User: Here are a bacterial DUF6285 domain-containing protein and a 64-residue minibinder.

Target: MQDRPTAPELLDAVREFITTELLPTVGDARLRFRTLVAANLLDMMHRELALEPALLRAEWERLTALLGDAAPSPANESELAAAVAAQQAILCTLIRQDRAPSGTFTALTHSVRAKLEIANPRYLDAFEPV

Starting binder: KTSEEKKKKLLKLYKLFVKNIAIVANFALSDSQKKKLKAELRDKLRSIFPDEDTSEVEKELNKI

Co-folded model of the target and the binder:
């Protein structure tokens, strides 16, 4: 059973207030732009809460397969993030040494697509060839 | 060849990622924080693409 309102519900509520009640009252162009950015950041935070655990786990699995690593599966999100950061550092080293495994840039493409799923998924619609 | 196509596709995606970061950074971060972020992103960019033309991504980085 989850406490109410949840963080995603609160983020949605604040975003809704900004876009429906606050934004129509803002006439200054610079402040209007900053108000829209604020609303978009709340959307980004909502997507981060919903998506990042699964996206980070998929990243770990992808990089583990790529590097041929036998490391144990991380037990929690903090250890998972640290493991992915270490894998990425290793991969960058291999790229600099011209020793990157086959599939490196495909894996990196998945990594950046995952970042954009959180940051701004509309960017992916324009660059998704079939 | 195929490797080059994959690198160019990745550069386009990375450019969009950096473009979004620049908007967020200019909204939320101090000049000192932006300078540090820009340096970190540039270092990462050059690690991934040591031999490629990264000028289009560098233009987005400079907006930070």
């Amino acid at each position: 059973m989850q406490d109410r309102p949840t963080a995603p519900e609160l983020l949605d509520a604040v975003r809704e207030f900004i876009t429906t009640e606050l934004l129509p009252t803002v006439g200054d162009a610079r402040l209007r732009f900053r108000t829209l950015v604020a609303a978009n950041l709340l959307d980004m935070m909502h997507r981060e809460l919903a998506l990042e655990p699964a996206l980070l786990r998929a990243e770990w699995e992808r990089l583990t397969a790529l590097l041929g690593d036998a490391a144990p599966s991380p037990a929690n999100e903090s250890e998972l993030a640290a493991a992915v950061a270490a894998q990425q550092a290793i991969l960058c080293t291999l790229i600099r040494q011209d020793r990157a495994p086959s599939g490196t840039f495909t894996a990196l493409t998945h990594s950046v697509r995952a970042k954009l799923e959180i940051a701004n998924p509309r960017y992916l619609d324009a660059f998704e060839p079939v | 060849k195929t490797s080059e196509e994959k690198k160019k596709k990745l550069l386009k995606l990375y450019k969009l990622f950096v473009k979004n970061i620049a908007i967020v950074a200019n909204f939320a971060l101090s000049d000192s924080q932006k300078k540090k972020l820009k340096a970190e992103l540039r270092d990462k960019l050059r690690s991934i693409f040591p031999d490629e033309d990264t000028s289009e991504v560098e233009k987005e980085l400079n907006k930070i």

How does the binder sit?

Expert: Its first helix does most of the work. Binder Leu10, Leu13, Tyr14 and Phe17 lie along the target helix spanning Phe105 to Leu116, while Ile23, Val24 and Phe27 meet another target helix around Val37 and Leu41. The binder's second helix rests by target Cys92 and Arg96. All structures and binding outcomes here are computed, not measured. Each mutant is compared with the template, the best design so far.

User: Suppose someone swaps in Asn20→Tyr and Ile48→Pro. Is that an upgrade for binding?

Expert: No, a large predicted downgrade. In the template, Asn20 touches target Ala119, and Ile48 grazes the patch around target Ile95. The mutant cannot be placed reliably. Proline may disrupt the second helix, though neither replacement is tested alone.

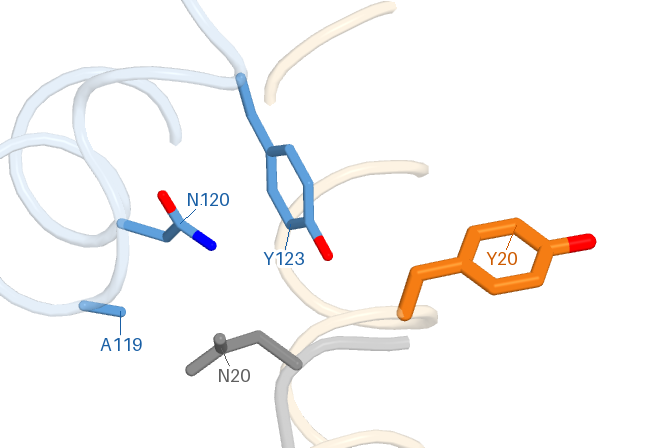
Asn20→Tyr overlaid on the template's pose, with the old side chain gray, the new one orange, and target Ala119, Asn120 and Tyr123 blue. These views use one predicted model apiece and draw its polar contacts as dashes; a bond that most other predictions lack is treated as absent in the text.

User: Explain what Phe17→Gly and Ile48→Glu do to binding.

Expert: They severely impair predicted binding, leaving no dependable pose. Glycine removes the ring lying against target Lys115 and Leu116, and glutamate brings charge to a mostly nonpolar patch. Either could be responsible.

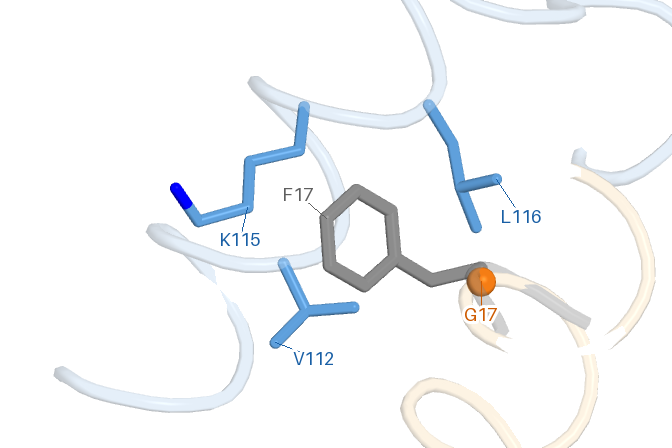
Phe17→Gly overlaid on the template's pose, beside target Val112, Lys115 and Leu116.

User: Any binding penalty from Tyr14→Trp?

Expert: None; it's a predicted bonus, and Trp14 enters the template. Both rings contact target Val112, but the larger indole may cover it better. Binder Phe17 now reaches that valine too, and binder Lys9 meets target Phe127.

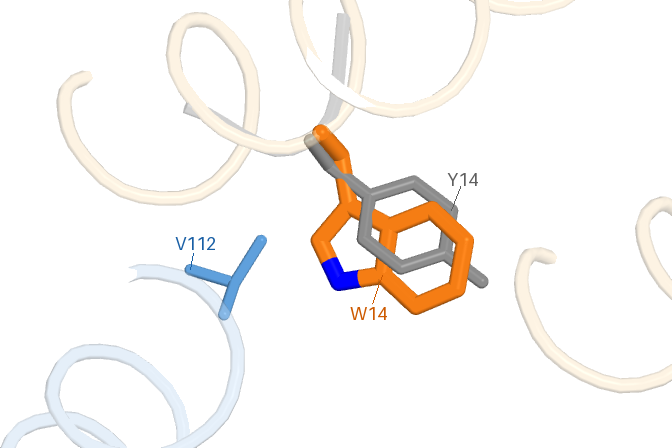
Tyr14→Trp beside target Val112.

User: Could Lys7→Leu with Leu10→Trp weaken the interaction?

Expert: Yes, it is expected to weaken greatly. Both original residues touch target Phe105, and Leu10 also fits against target Leu108 and Thr109. Tryptophan may be too bulky there, but no trustworthy pose emerges to confirm that.

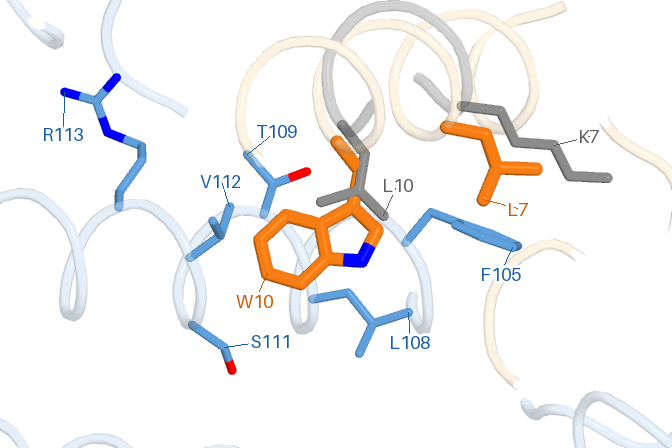
Lys7→Leu and Leu10→Trp overlaid on the template's pose, near target Phe105, Leu108 and Thr109.

User: Tell me whether Leu13→Phe with Trp14→Tyr improves affinity.

Expert: No, predicted affinity drops sharply. Phe13 keeps leucine's contacts with target Val112 and Phe127 and adds others, including Leu116 and Leu124. However, Tyr14 only skims target Val112, and binder Ser47 loses its hydrogen bond to target Arg96. Giving up tryptophan probably explains part of the drop.

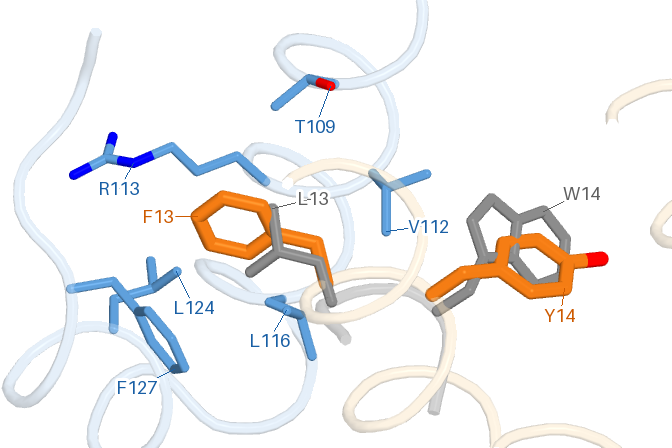
Leu13→Phe and Trp14→Tyr with target Val112, Leu116, Leu124 and Phe127.

User: How does Lys9→Tyr change affinity?

Expert: It is predicted to stay about level, so the template stands. Tyrosine keeps lysine's contacts with target Phe127 and the Glu128 backbone, touches target Thr109 and hydrogen-bonds to target Arg113. These additions bring no evident benefit.

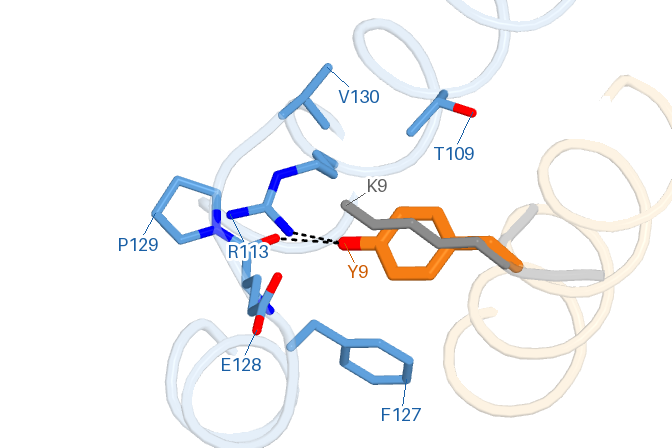
Lys9→Tyr near target Thr109, Arg113, Phe127 and Glu128.

User: Would swapping in Lys9→Glu and Phe17→Tyr be an upgrade?

Expert: Yes, a modelled upgrade, and both carry forward. Glu9 still touches target Phe127 but loses the backbone hydrogen bond. Tyr17 retains the old ring's contacts and extends to target Ala119, while binder Leu13 gains target Leu116 and binder Trp14 gains target Lys115. Snugger packing may be the reason, though the credit cannot be divided.

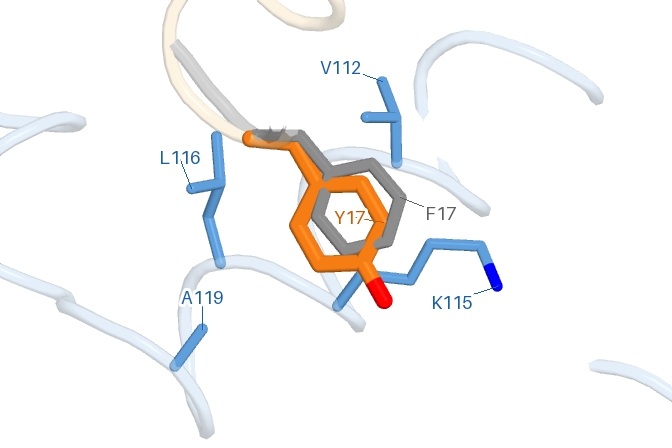
Phe17→Tyr with target Val112, Lys115, Leu116 and Ala119.

User: What do Trp14→Phe and Leu16→Pro do to binding?

Expert: They impair it in the prediction. The smaller Phe14 keeps target Val112 but loses Lys115. Pro16 still meets target Tyr123 and Phe127, yet binder Tyr17 loses target Leu116 and Ala119, perhaps because proline distorts the helix.

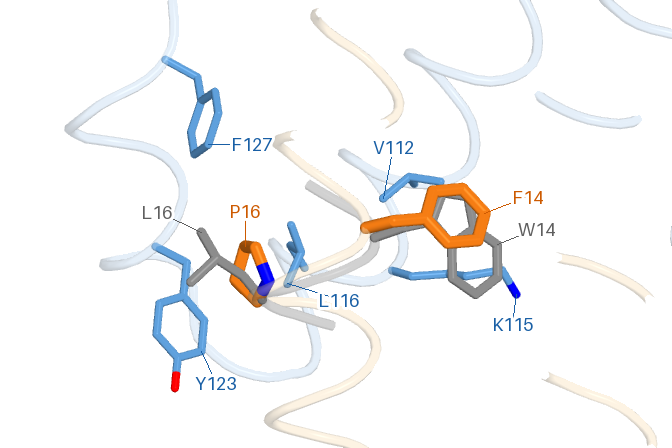
Trp14→Phe and Leu16→Pro near target Val112, Lys115, Tyr123 and Phe127.

User: Is there a penalty for Ser3→Glu with Lys6→Ile?

Expert: None; the computed effect is a bonus, and both join the template. Ser3 has no lasting contact and Lys6 hydrogen-bonds to target Thr106, whereas both new side chains lie against target Phe105. Binder Glu9 also gains a salt bridge to target Arg113. Covering the ring and pairing those charges could both help.

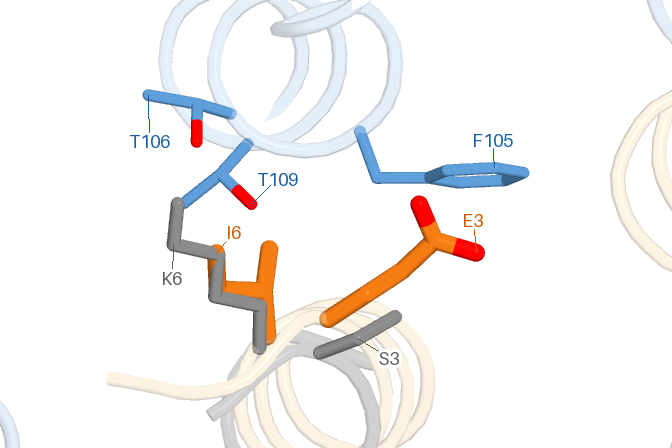
Ser3→Glu and Lys6→Ile beside target Phe105, Thr106 and Thr109.

User: Could Lys8→Pro and Phe27→Gly weaken the interaction?

Expert: Unlikely; it is expected to stay similar, and the template is kept. Position 8 has no steady partner either way. Gly27 gives up ring packing on target Arg34, Val37, Ala38 and Leu41 for a backbone hydrogen bond to that arginine, suggesting the ring is dispensable.

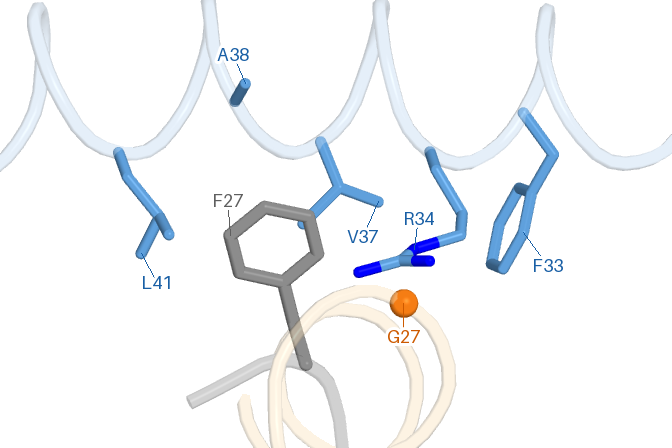
Phe27→Gly with target Arg34, Val37, Ala38 and Leu41.

User: Does Glu3→Tyr with Asn20→Gly improve affinity?

Expert: No, modelled affinity falls steeply. Tyr3 still touches target Phe105, but Gly20 loses target Ala119 and merely brushes Tyr123. Glycine may leave a gap and loosen the helix, although tyrosine could share the blame.

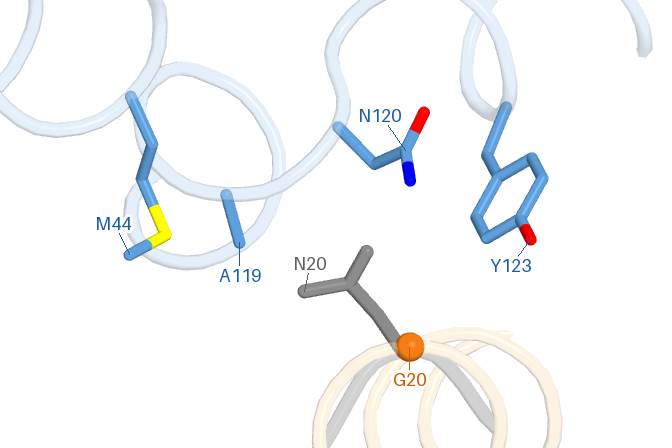
Asn20→Gly near target Met44, Ala119 and Tyr123.

User: How do Leu10→Ser and Phe27→Tyr change affinity?

Expert: Probably very little, by prediction, so neither is kept. Ser10 trades nonpolar contact with target Leu108, Thr109 and Val112 for a hydrogen bond to that threonine, which may compensate. Tyr27 covers the same patch as phenylalanine.

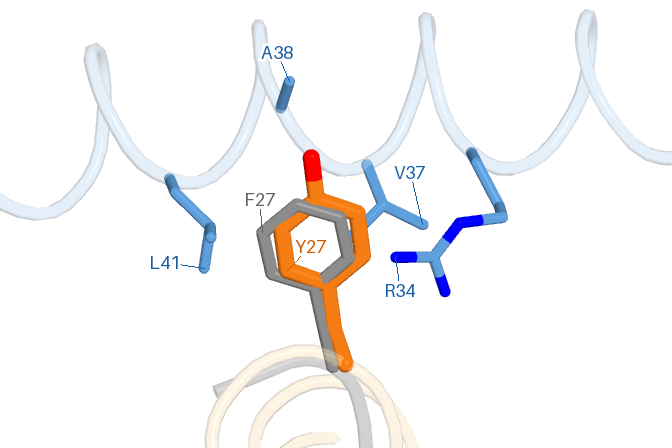
Phe27→Tyr beside target Arg34, Val37, Ala38 and Leu41.

User: Suppose Lys7→Asp and Tyr17→Phe go in. Is that an upgrade?

Expert: No, a major computed downgrade, with no reliable placement. In the template, Lys7 lies on target Phe105, and Tyr17 on target Lys115 and Leu116. Earlier templates accommodate Phe17, so suspicion leans toward aspartate, which lacks lysine's long nonpolar stem.

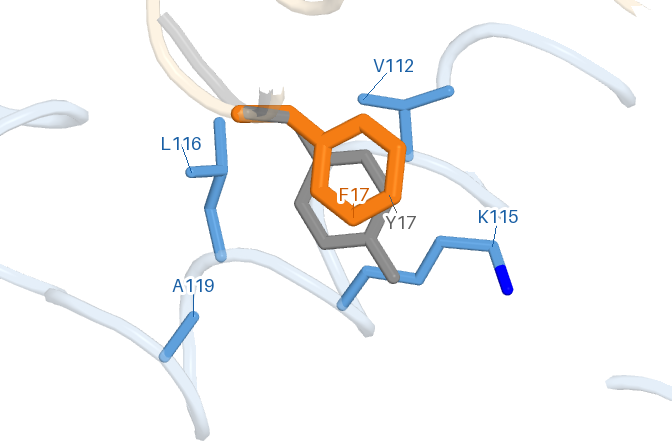
Tyr17→Phe overlaid on the template's pose, near target Lys115, Leu116 and Ala119.

User: Explain the effect of Asp43→Glu on binding.

Expert: It leaves predicted binding essentially unchanged, and the template stays. Aspartate has no stable partner, while the longer glutamate forms a salt bridge with target Arg96. Competition from water may limit that bridge's value.

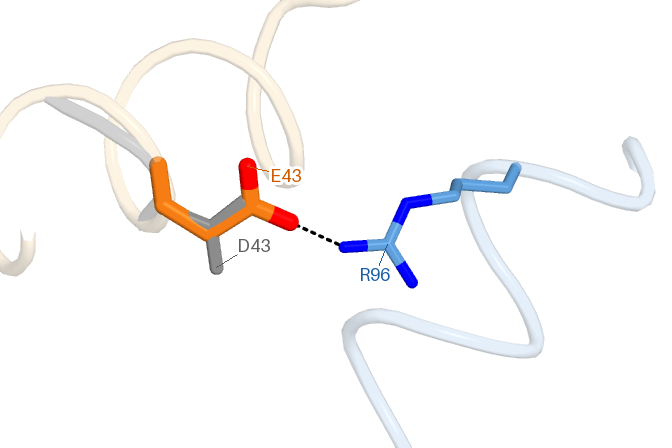
Asp43→Glu beside target Arg96.

User: Any penalty from Tyr17→Asp and Phe27→Ala?

Expert: Yes, a heavy predicted penalty, and the pose becomes uncertain. One lost ring covers target Lys115 and Leu116, the other the patch around target Val37. Since glycine is tolerated at binder position 27, the short, charged Asp17 is the likelier cause.

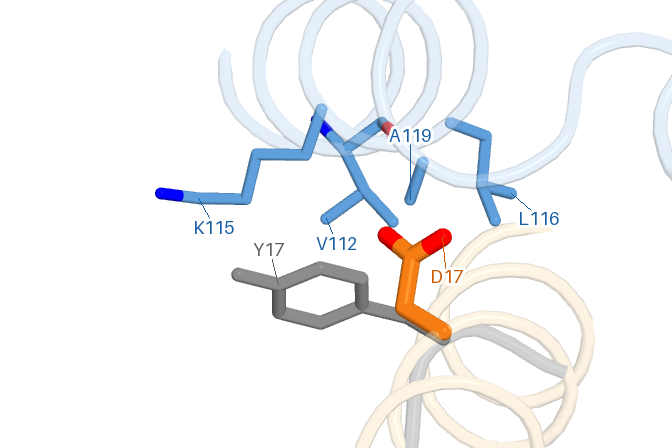
Tyr17→Asp overlaid on the template's pose, with target Val112, Lys115 and Leu116.

User: Might Glu9→Gln and Asn20→Trp weaken the interaction?

Expert: Unlikely; it is modelled as similar, and neither is adopted. Gln9 keeps target Phe127 but loses the salt bridge to Arg113. Trp20 spreads from target Ala119 to target Asn40, Asn120 and Tyr123, and hydrogen-bonds to the alanine's backbone. Gain and loss may cancel.

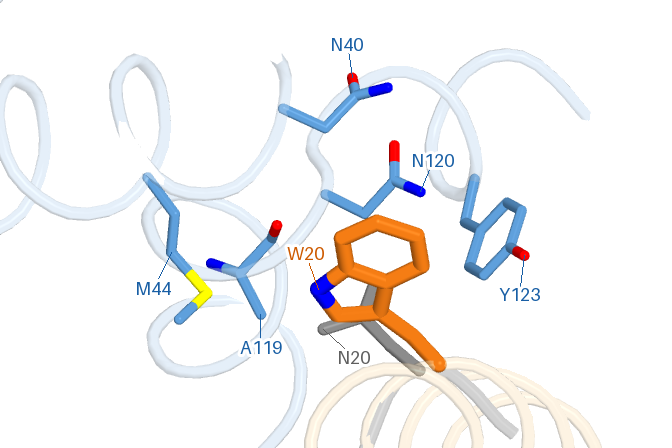
Asn20→Trp among target Asn40, Ala119, Asn120 and Tyr123.

User: Tell me whether Leu16→Met and Ile23→Gln improve affinity.

Expert: No, predicted affinity holds steady, as does the template. Methionine, also nonpolar, preserves leucine's contacts with target Tyr123 and Phe127. Gln23 only grazes target Val37, where isoleucine packs, so that contact seems minor.

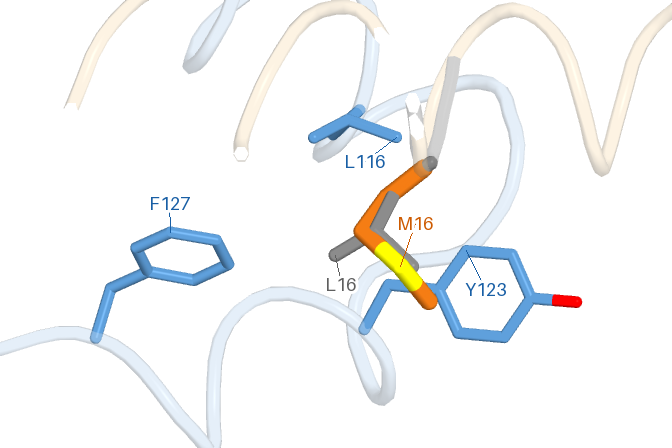
Leu16→Met near target Leu116, Tyr123 and Phe127.

User: Which design is best overall?

Expert: The one carrying Ser3→Glu, Lys6→Ile, Lys9→Glu, Tyr14→Trp and Phe17→Tyr. It is predicted to bind far better than the start, with a confidently modelled interface.

Final binder: KTEEEIKKELLKLWKLYVKNIAIVANFALSDSQKKKLKAELRDKLRSIFPDEDTSEVEKELNKI

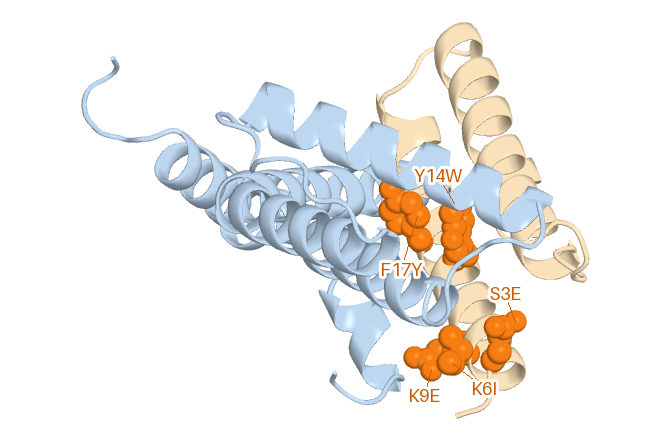
The final complex, with the target pale blue, the binder pale orange and side chains that differ from the start as orange spheres.

User: What does this target want from a binder?

Expert: The predictions favor a helix with a largely nonpolar face along target Phe105 to Phe127. The clearest preference is tryptophan at binder position 14, over target Val112. Paired replacements also support an aromatic ring at 17 against target Lys115 and Leu116, Glu3, Ile6 and Lys7 around target Phe105, and Glu9 near target Arg113. Leucine suits binder position 13, and leucine or methionine suits 16. Positions 23 and 27 appear forgiving, and extra contacts alone promise no gain.

With the caution that each comes from a double mutant, the predictions argue against proline at binder position 16 or 48, glycine at 17 or 20, tryptophan at 10, and acidic side chains at 7, 17 or 48.